The target was the ArnR1-like winged helix-turn-helix domain-containing protein from Thermoproteaceae.

Target sequence: MARKRRSRLEIVVDILNVLSRGCKKPTHIAAEANLAYDRMAKIIEELVDRGLVSIHNGEFCITPQGLKMLEAYRQWRRFLDAMGL

Starting antibody Fv, with heavy and light chains each numbered sequentially: VH: QVQLQQSGPRLVRPSQTLSLTCAISGDSITSSGAGWSWIRQSPSRGLEWLGRTYPRSPGGNDYAVSVKSRITVNPDTSRNQFTLQLNSVTPEDTALYYCARKGRDDDGLFTFAFGYWGQGTLVTVSS VL: QSALTQPASVSGSPGQSITISCTGTSSNIGGRGTVNWYQQHPDKAPKVLLYEVNKRPSGVSSRFSGSKSGNTASLTISGLQAEDQADYHCSSYGDNFRYVFGGGTKLTVL

Predicted complex (target, then binder):
Amino acid sequence: MARKRRSRLEIVVDILNVLSRGCKKPTHIAAEANLAYDRMAKIIEELVDRGLVSIHNGEFCITPQGLKMLEAYRQWRRFLDAMGL
Amino acid sequence: QVQLQQSGPRLVRPSQTLSLTCAISGDSITSSGAGWSWIRQSPSRGLEWLGRTYPRSPGGNDYAVSVKSRITVNPDTSRNQFTLQLNSVTPEDTALYYCARKGRDDDGLFTFAFGYWGQGTLVTVSS
Amino acid sequence: QSALTQPASVSGSPGQSITISCTGTSSNIGGRGTVNWYQQHPDKAPKVLLYEVNKRPSGVSSRFSGSKSGNTASLTISGLQAEDQADYHCSSYGDNFRYVFGGGTKLTVL
């Protein structure tokens, strides 16, 4: 659907995908994940709280747990795509 | 009923390290992932955010650019507290220092406003 | 210099309304919904009056209201009372997840 809004899970995955390519500053995360800055800001602090992302010296980095979540989502998507869902 | 209680020396000589402690009561420092901050206030610069720590593992720290080469903020979860260390102080570091945490909205989510503050510690840097 | 510009002082008489401005840039006020206001009485820590431009925490009087237009946020205090005499600070998140503050405004109730 050309105008469908992303779910919260899809937004989280987009942020994790951005960070899977390296640690990033907040403005780059917002731009690369196609998010308003304030919305990205609230979500990413929750991801730090949940151990999916870490922060150091103004940059955010995906954690091993964040990578596990991202891979689990990719496997689930492949299954759904194979089923035509 | 979260309360923040500060301690530390009130006079520090130039070139020394300023060290302050913020002890938390009424909650665990690890009960929230919203981060715990140090903020200072001076007549010349007003309120100035210095940095924060996220004590839940793996968490992290983030510091203001103006002090990032000299500052360390560390949690001490066994004592339910966190600390500020500011190295190589000068008289320009004379200020009223606060520890602080974000408040919550009516839905229980953290806001970007500091809703909880320590009592303040005036630190003077002079010979 | 503060990243956000506030008037150094404002005064009013009991019962009047006053407005305190906080001017920044598109990177902190103009493009942001994270503007906060604090009240600070002498020898006390700041206390949240408003967050997210115009939201009041529980226990804050409806006499305090907030708005934003372009790069300027405003705090309005209606029905001015003697206990409103204090310093008022605005803040916002900056582009790097760091807070910026105004220089503060001293409100005198005459």

All structures and binding outcomes below came from computational prediction, not from measurement.

Once heavy Y54M/N61T was made, the predicted interaction was undermined, and the starting design remained the baseline. Heavy Y54 had hydrogen-bonded to target E45 and rested against V48 and I55, while heavy N61 had grazed I55. The mutant could not be placed reliably on the target, so its contacts offered no explanation.

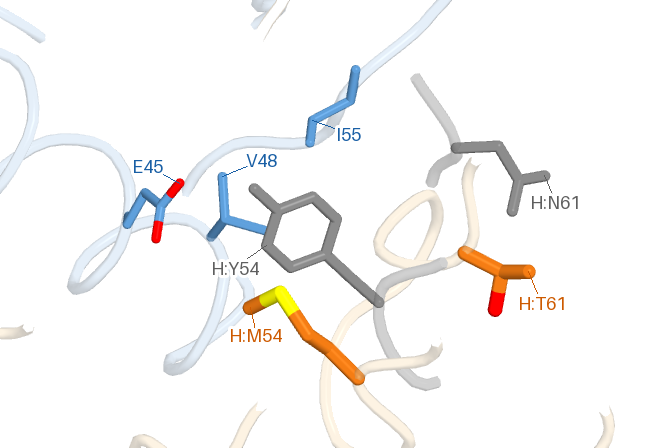
Heavy Y54M/N61T near target E45, V48 and I55, with old side chains gray, new ones orange and target residues blue. Only one of the repeated predictions is pictured each time, with dashes for its possible hydrogen bonds; the text counts only contacts that most of the models share.

The takeaway for heavy L109E with light G33N was that predicted binding improved, making this mutant the baseline. Heavy L109 had no lasting contact, whereas E109 formed a salt bridge with target K42. Light N33 kept the backbone hydrogen bond to target D38, although light R32 lost its salt bridge there. The new charge pair may have helped, but neither edit was tested alone.

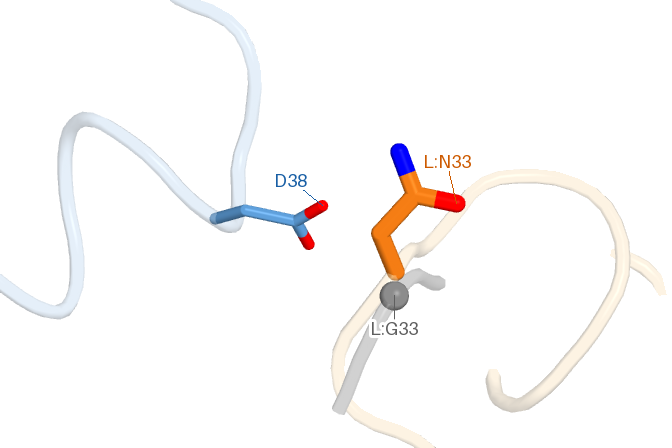
Light G33N beside target D38.

Heavy S32N/E109N could be thought of as neutral for predicted binding, and the baseline stood. Heavy N32 brushed target D49 as serine had. Heavy N109 gave up the salt bridge to target K42, while light D95 regained a backbone hydrogen bond to target Y37. That bridge therefore seemed dispensable here.

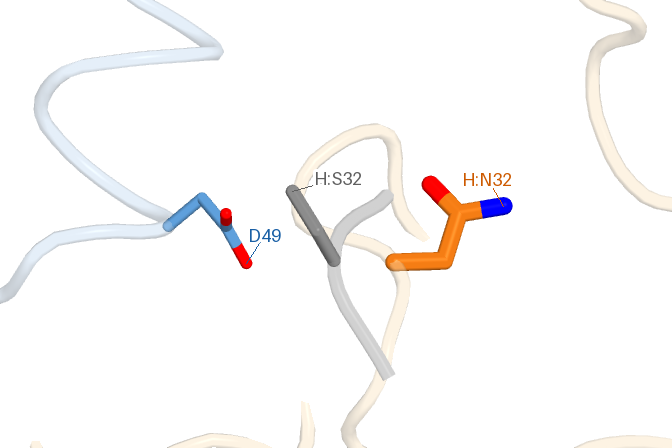
Heavy S32N beside target D49.

Against the baseline, heavy R52Y with light G94S was predicted to leave binding about the same, and was not kept. Heavy 52 moved its faint contact from target E45 to I55, and light S94 retained the backbone hydrogen bond to target Y37. Heavy Y54 switched its hydrogen bond from target E45 to D49. New salt bridges from heavy R104 to target E46 and D49 perhaps offset packing lost elsewhere.

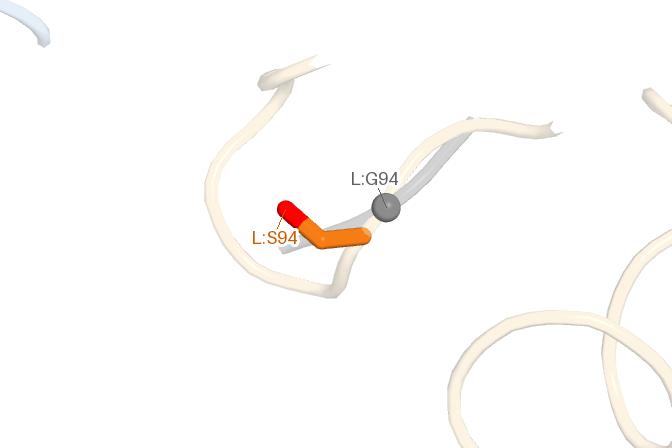
The site of light G94S, with no target residue close enough to draw.

Under heavy F112I with light G94V, predicted affinity moved downward, and both edits were dropped. The heavy F112 ring had lain against target D38, A41 and K42, a helical surface that the smaller isoleucine failed to hold. Light V94 kept the backbone bond to target Y37, making the lost ring the likelier cause.

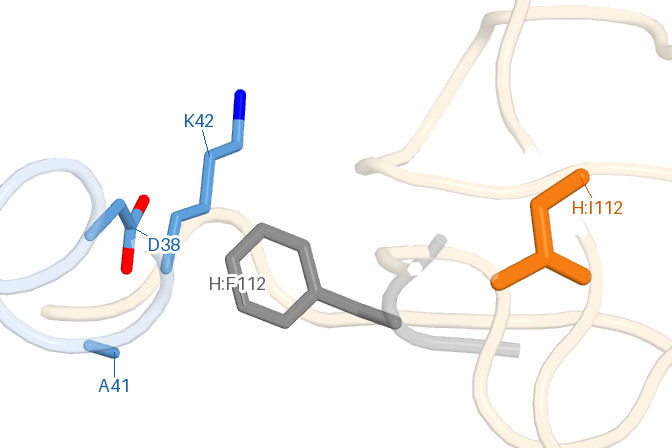
Heavy F112I with target D38, A41 and K42.

Once heavy R56H and light N96G were made, the modelled interaction was roughly preserved, and the baseline stayed. Heavy H56 still touched and hydrogen-bonded to target D49 but lacked arginine's salt bridge. Light G96 exchanged packing against target P26 for a backbone hydrogen bond to Y37. The pose shifted, losing contacts with target G51 and I55 and pairing heavy E109 with target R8.

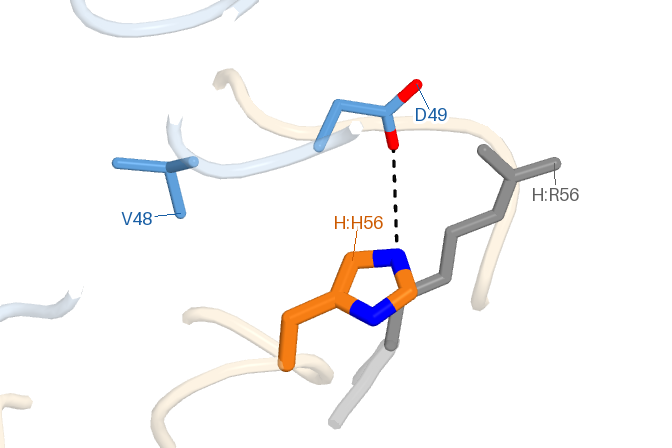
Heavy R56H with target V48 and D49.

For heavy Y54L with light G94E, the takeaway was that predicted binding held steady, and neither edit was carried forward. Heavy L54 lost tyrosine's hydrogen bond to target E45 and only skimmed I55, while light E94 lost the backbone bond to target Y37. Compensation may have come from heavy R104 bridging to target E46 and D49, and heavy F110 settling against target E45.

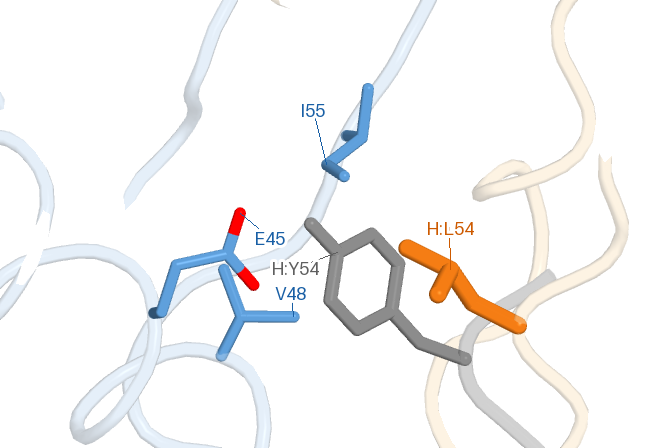
Heavy Y54L with target E45, V48 and I55.

Heavy F112R amounted to a downgrade in predicted binding and was set aside. Arginine formed a salt bridge with target D38 but surrendered the ring's packing across D38, A41 and K42. This single edit suggested that covering the helix with a flat, nonpolar face was worth more than an added charge pair.

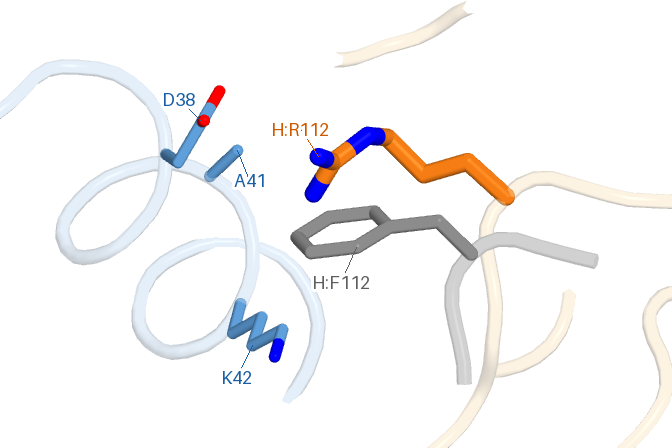
Heavy F112R with target D38, A41 and K42.

Against the baseline, light Y93F was predicted to give a better binder, and it was carried forward. Without the hydroxyl, light 93 lost its hydrogen bond to target E45 and its contact with A41, but stayed against Y37. Light D95 gained a backbone hydrogen bond to target Y37. Possibly the loop sat better this way, and the hydroxyl's bond had not repaid the cost of shedding water.

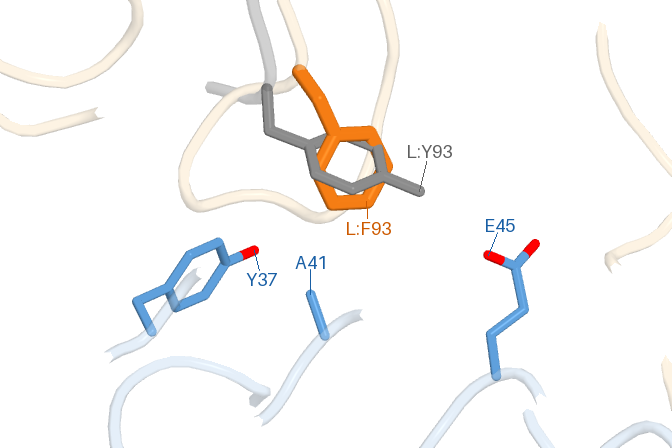
Light Y93F with target Y37, A41 and E45.

Under heavy G33V, computed affinity hardly moved, so the baseline was retained. The backbone hydrogen bond from heavy G33 to target D49 gave way to a glancing contact, and heavy E109 came near the like-charged target E46. Both changes looked unfavorable, leaving the tolerance unexplained.

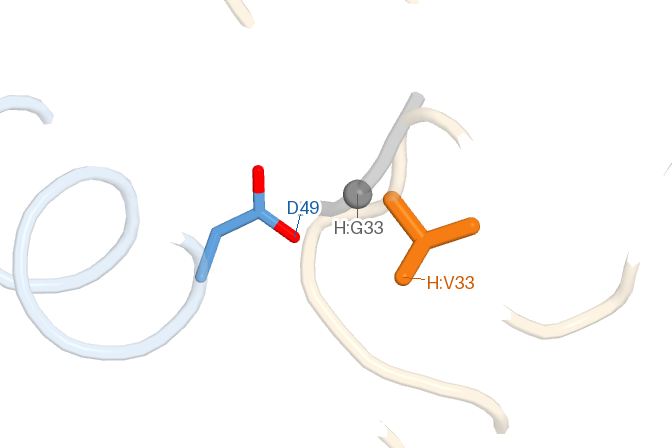
Heavy G33V beside target D49.

Once heavy R52L/Y54W was made, the predicted interaction weakened, and the mutant was dropped. Heavy L52 lost a marginal contact with target I55. Heavy W54 still covered target E45, V48 and I55 but made no hydrogen bond to E45, and heavy G59 lost its backbone pairing with target I55. The bulkier ring may have disturbed the loop, outweighing new polar contacts from heavy S32 and R104.

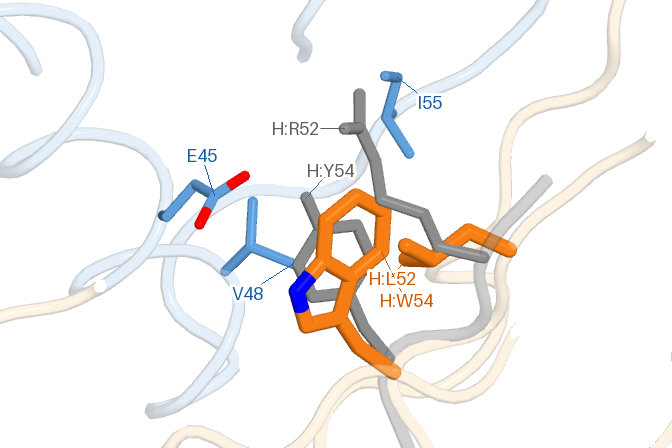
Heavy R52L/Y54W with target E45, V48 and I55.

The takeaway for light D95Y was steady predicted binding and no change of baseline. Like aspartate, tyrosine leaned on target T27 and Y37 and bonded to Y37 through its backbone, which may explain why the side chain mattered little. Light N33 lost its backbone bond to target D38 without evident cost.

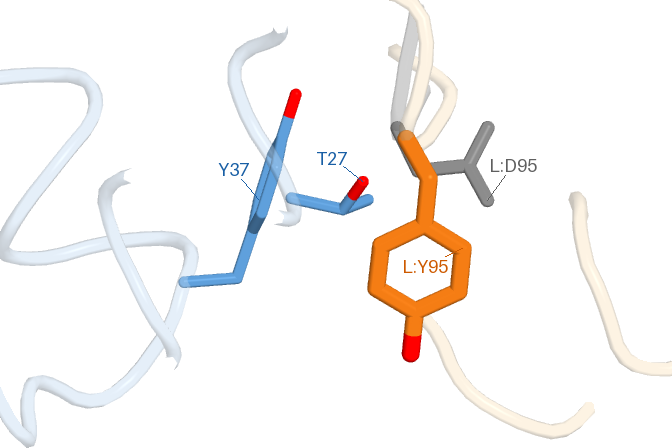
Light D95Y with target T27 and Y37.

Heavy A34N/G60M was best read as a downgrade to modelled binding and was not kept. Heavy 34 shifted its slight contact from target E45 to D49. Heavy M60 reached target V48 and S54, where glycine had only grazed I55, but heavy Y54, G59 and D62 all lost their hold on target I55. A long side chain in place of glycine plausibly rearranged the loop.

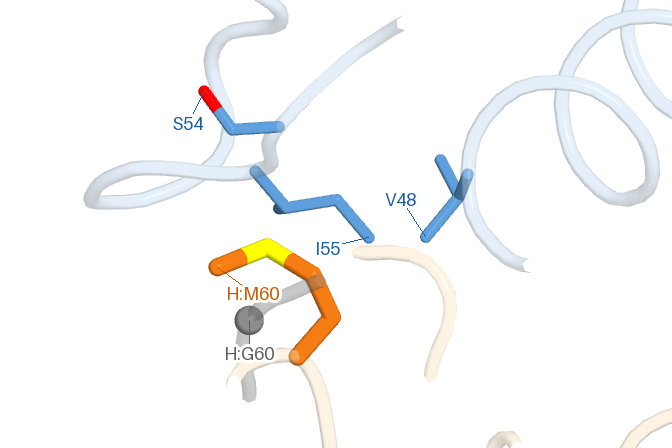
Heavy G60M with target V48, S54 and I55.

Against the baseline, light N96P was predicted to make a poorer binder and was discarded. Asparagine had lightly touched target P26 and Y37, whereas proline made no stable contact. So small a loss hardly explained the result, though proline's rigid backbone may have strained CDR-L3.

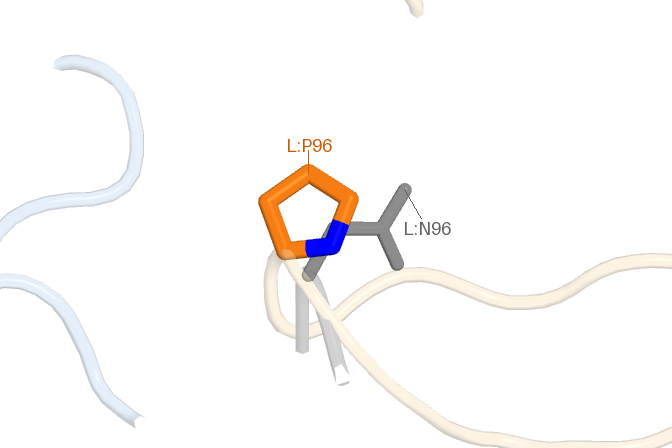
The site of light N96P, with no target residue close enough to draw.

Under heavy F110R with light F97L, expected affinity stayed about level, and the baseline held. Heavy 110 remained at the fringe of target K42. Light L97 kept target P26, A41 and F60, lost I44 and E45, and touched Y37 instead of hydrogen-bonding to it, while light F93 came off Y37. Leucine apparently filled enough of this hydrophobic patch.

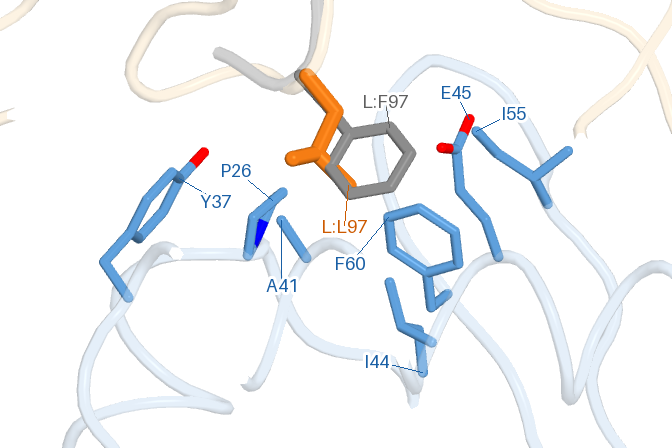
Light F97L with target P26, Y37, A41, I44, E45, I55 and F60.

Once heavy R56Y/F112G was made, the predicted interaction was severely undermined, and the mutant was rejected. Heavy R56 had rested on target D49 and R50, while tyrosine only skimmed V48, D49 and G51. Heavy G112 had no side chain to cover target D38, A41 and K42. Weakening two sites together probably explained the large drop, with contacts to target I55, Y37 and T27 also lost.

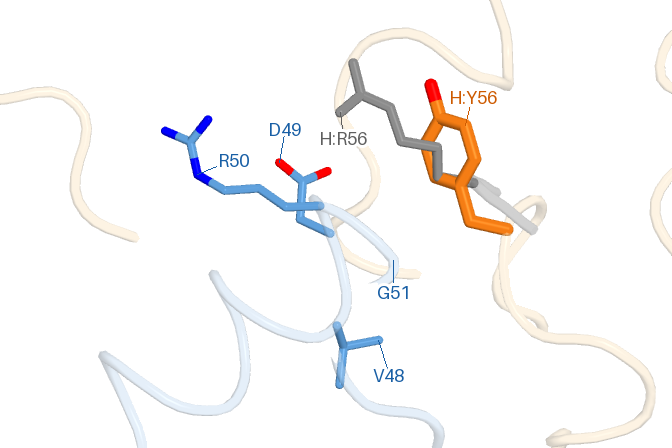
Heavy R56Y with target V48, D49, R50 and G51.

The takeaway for heavy P55H with light R32S was that predicted binding deteriorated, leaving the baseline in place. Light R32 had lain against target Y37, but the short serine scarcely reached Y37 or D38, and light N33 lost its backbone bond to D38. Heavy 55 had no steady contact in either form, though removing proline could have altered its loop.

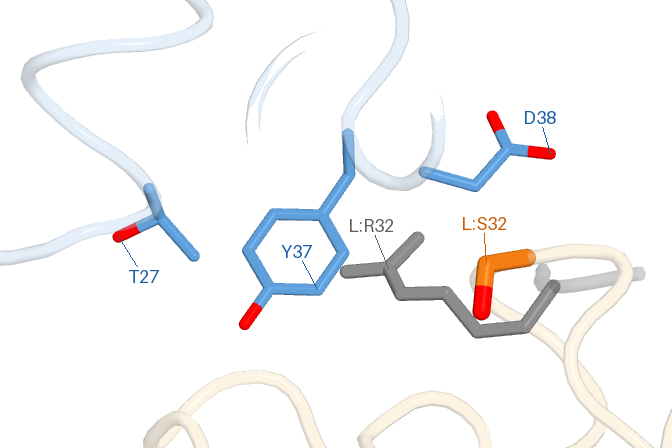
Light R32S with target T27, Y37 and D38.

Heavy G59P/F110I could be thought of as an upgrade to predicted binding, and it became the baseline. Heavy F110 had merely brushed target K42, whereas I110 made a backbone hydrogen bond to it and nestled against K42, E45 and E46. Heavy P59, having no amide hydrogen, lost the backbone pairing with target I55 and grazed S54 and H56. Heavy R104 gained salt bridges to target E46 and D49, and heavy S32 bonded to D49, while some contacts with target Y37 and D38 lapsed. The closer fit of CDR-H3 may have driven the gain, but the edits were not separated.

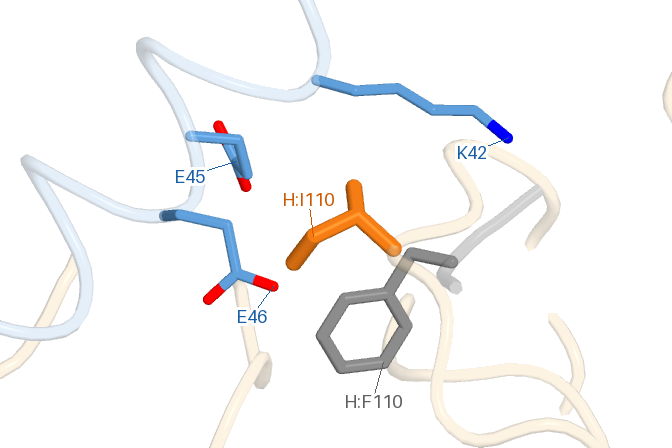
Heavy F110I with target K42, E45 and E46.

The best design overall carried heavy G59P/L109E/F110I and light G33N/Y93F. It was predicted to bind far better than the start, with a confidently modelled interface.

Final sequence: VH: QVQLQQSGPRLVRPSQTLSLTCAISGDSITSSGAGWSWIRQSPSRGLEWLGRTYPRSPPGNDYAVSVKSRITVNPDTSRNQFTLQLNSVTPEDTALYYCARKGRDDDGEITFAFGYWGQGTLVTVSS VL: QSALTQPASVSGSPGQSITISCTGTSSNIGGRNTVNWYQQHPDKAPKVLLYEVNKRPSGVSSRFSGSKSGNTASLTISGLQAEDQADYHCSSFGDNFRYVFGGGTKLTVL

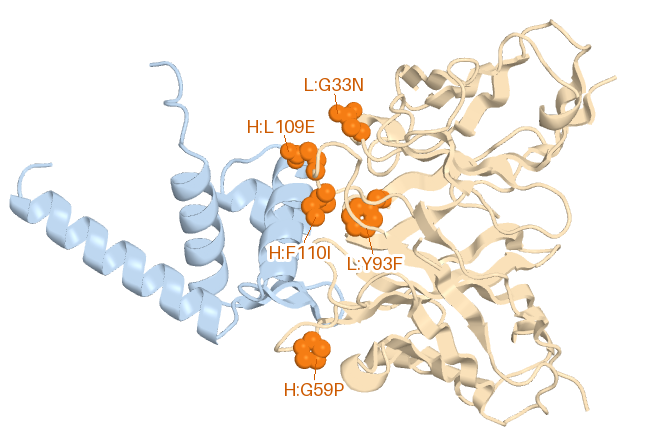
The final complex, with the target pale blue, the binder pale orange and side chains that differ from the start as orange spheres.

The predictions favored a binder that covered the target helix from Y37 to R50 with nonpolar side chains and met its charges with polar ones. Phenylalanine at heavy 112, over target A41 and K42, was the clearest preference. Phenylalanine also beat tyrosine at light 93, and isoleucine at heavy 110 did well alongside heavy P59. Light 97 suited a hydrophobic residue facing target P26 and F60, while light 94 and 95 held target Y37 largely through their backbones.

In the favored design, heavy R56, K102 and R104 paired with the acidic target residues E45, E46 and D49, light R32 with target D38, and light E52 with target K42. Heavy Y54 combined a hydrogen bond to target E45 with packing on V48 and I55, though leucine was tolerated in one pairing. The predictions argued against replacing the heavy F112 ring or putting proline at light 96. Less certainly, since these edits came in pairs, they disfavored methionine or tryptophan at heavy 54, bulk at heavy 60 and shortening light R32.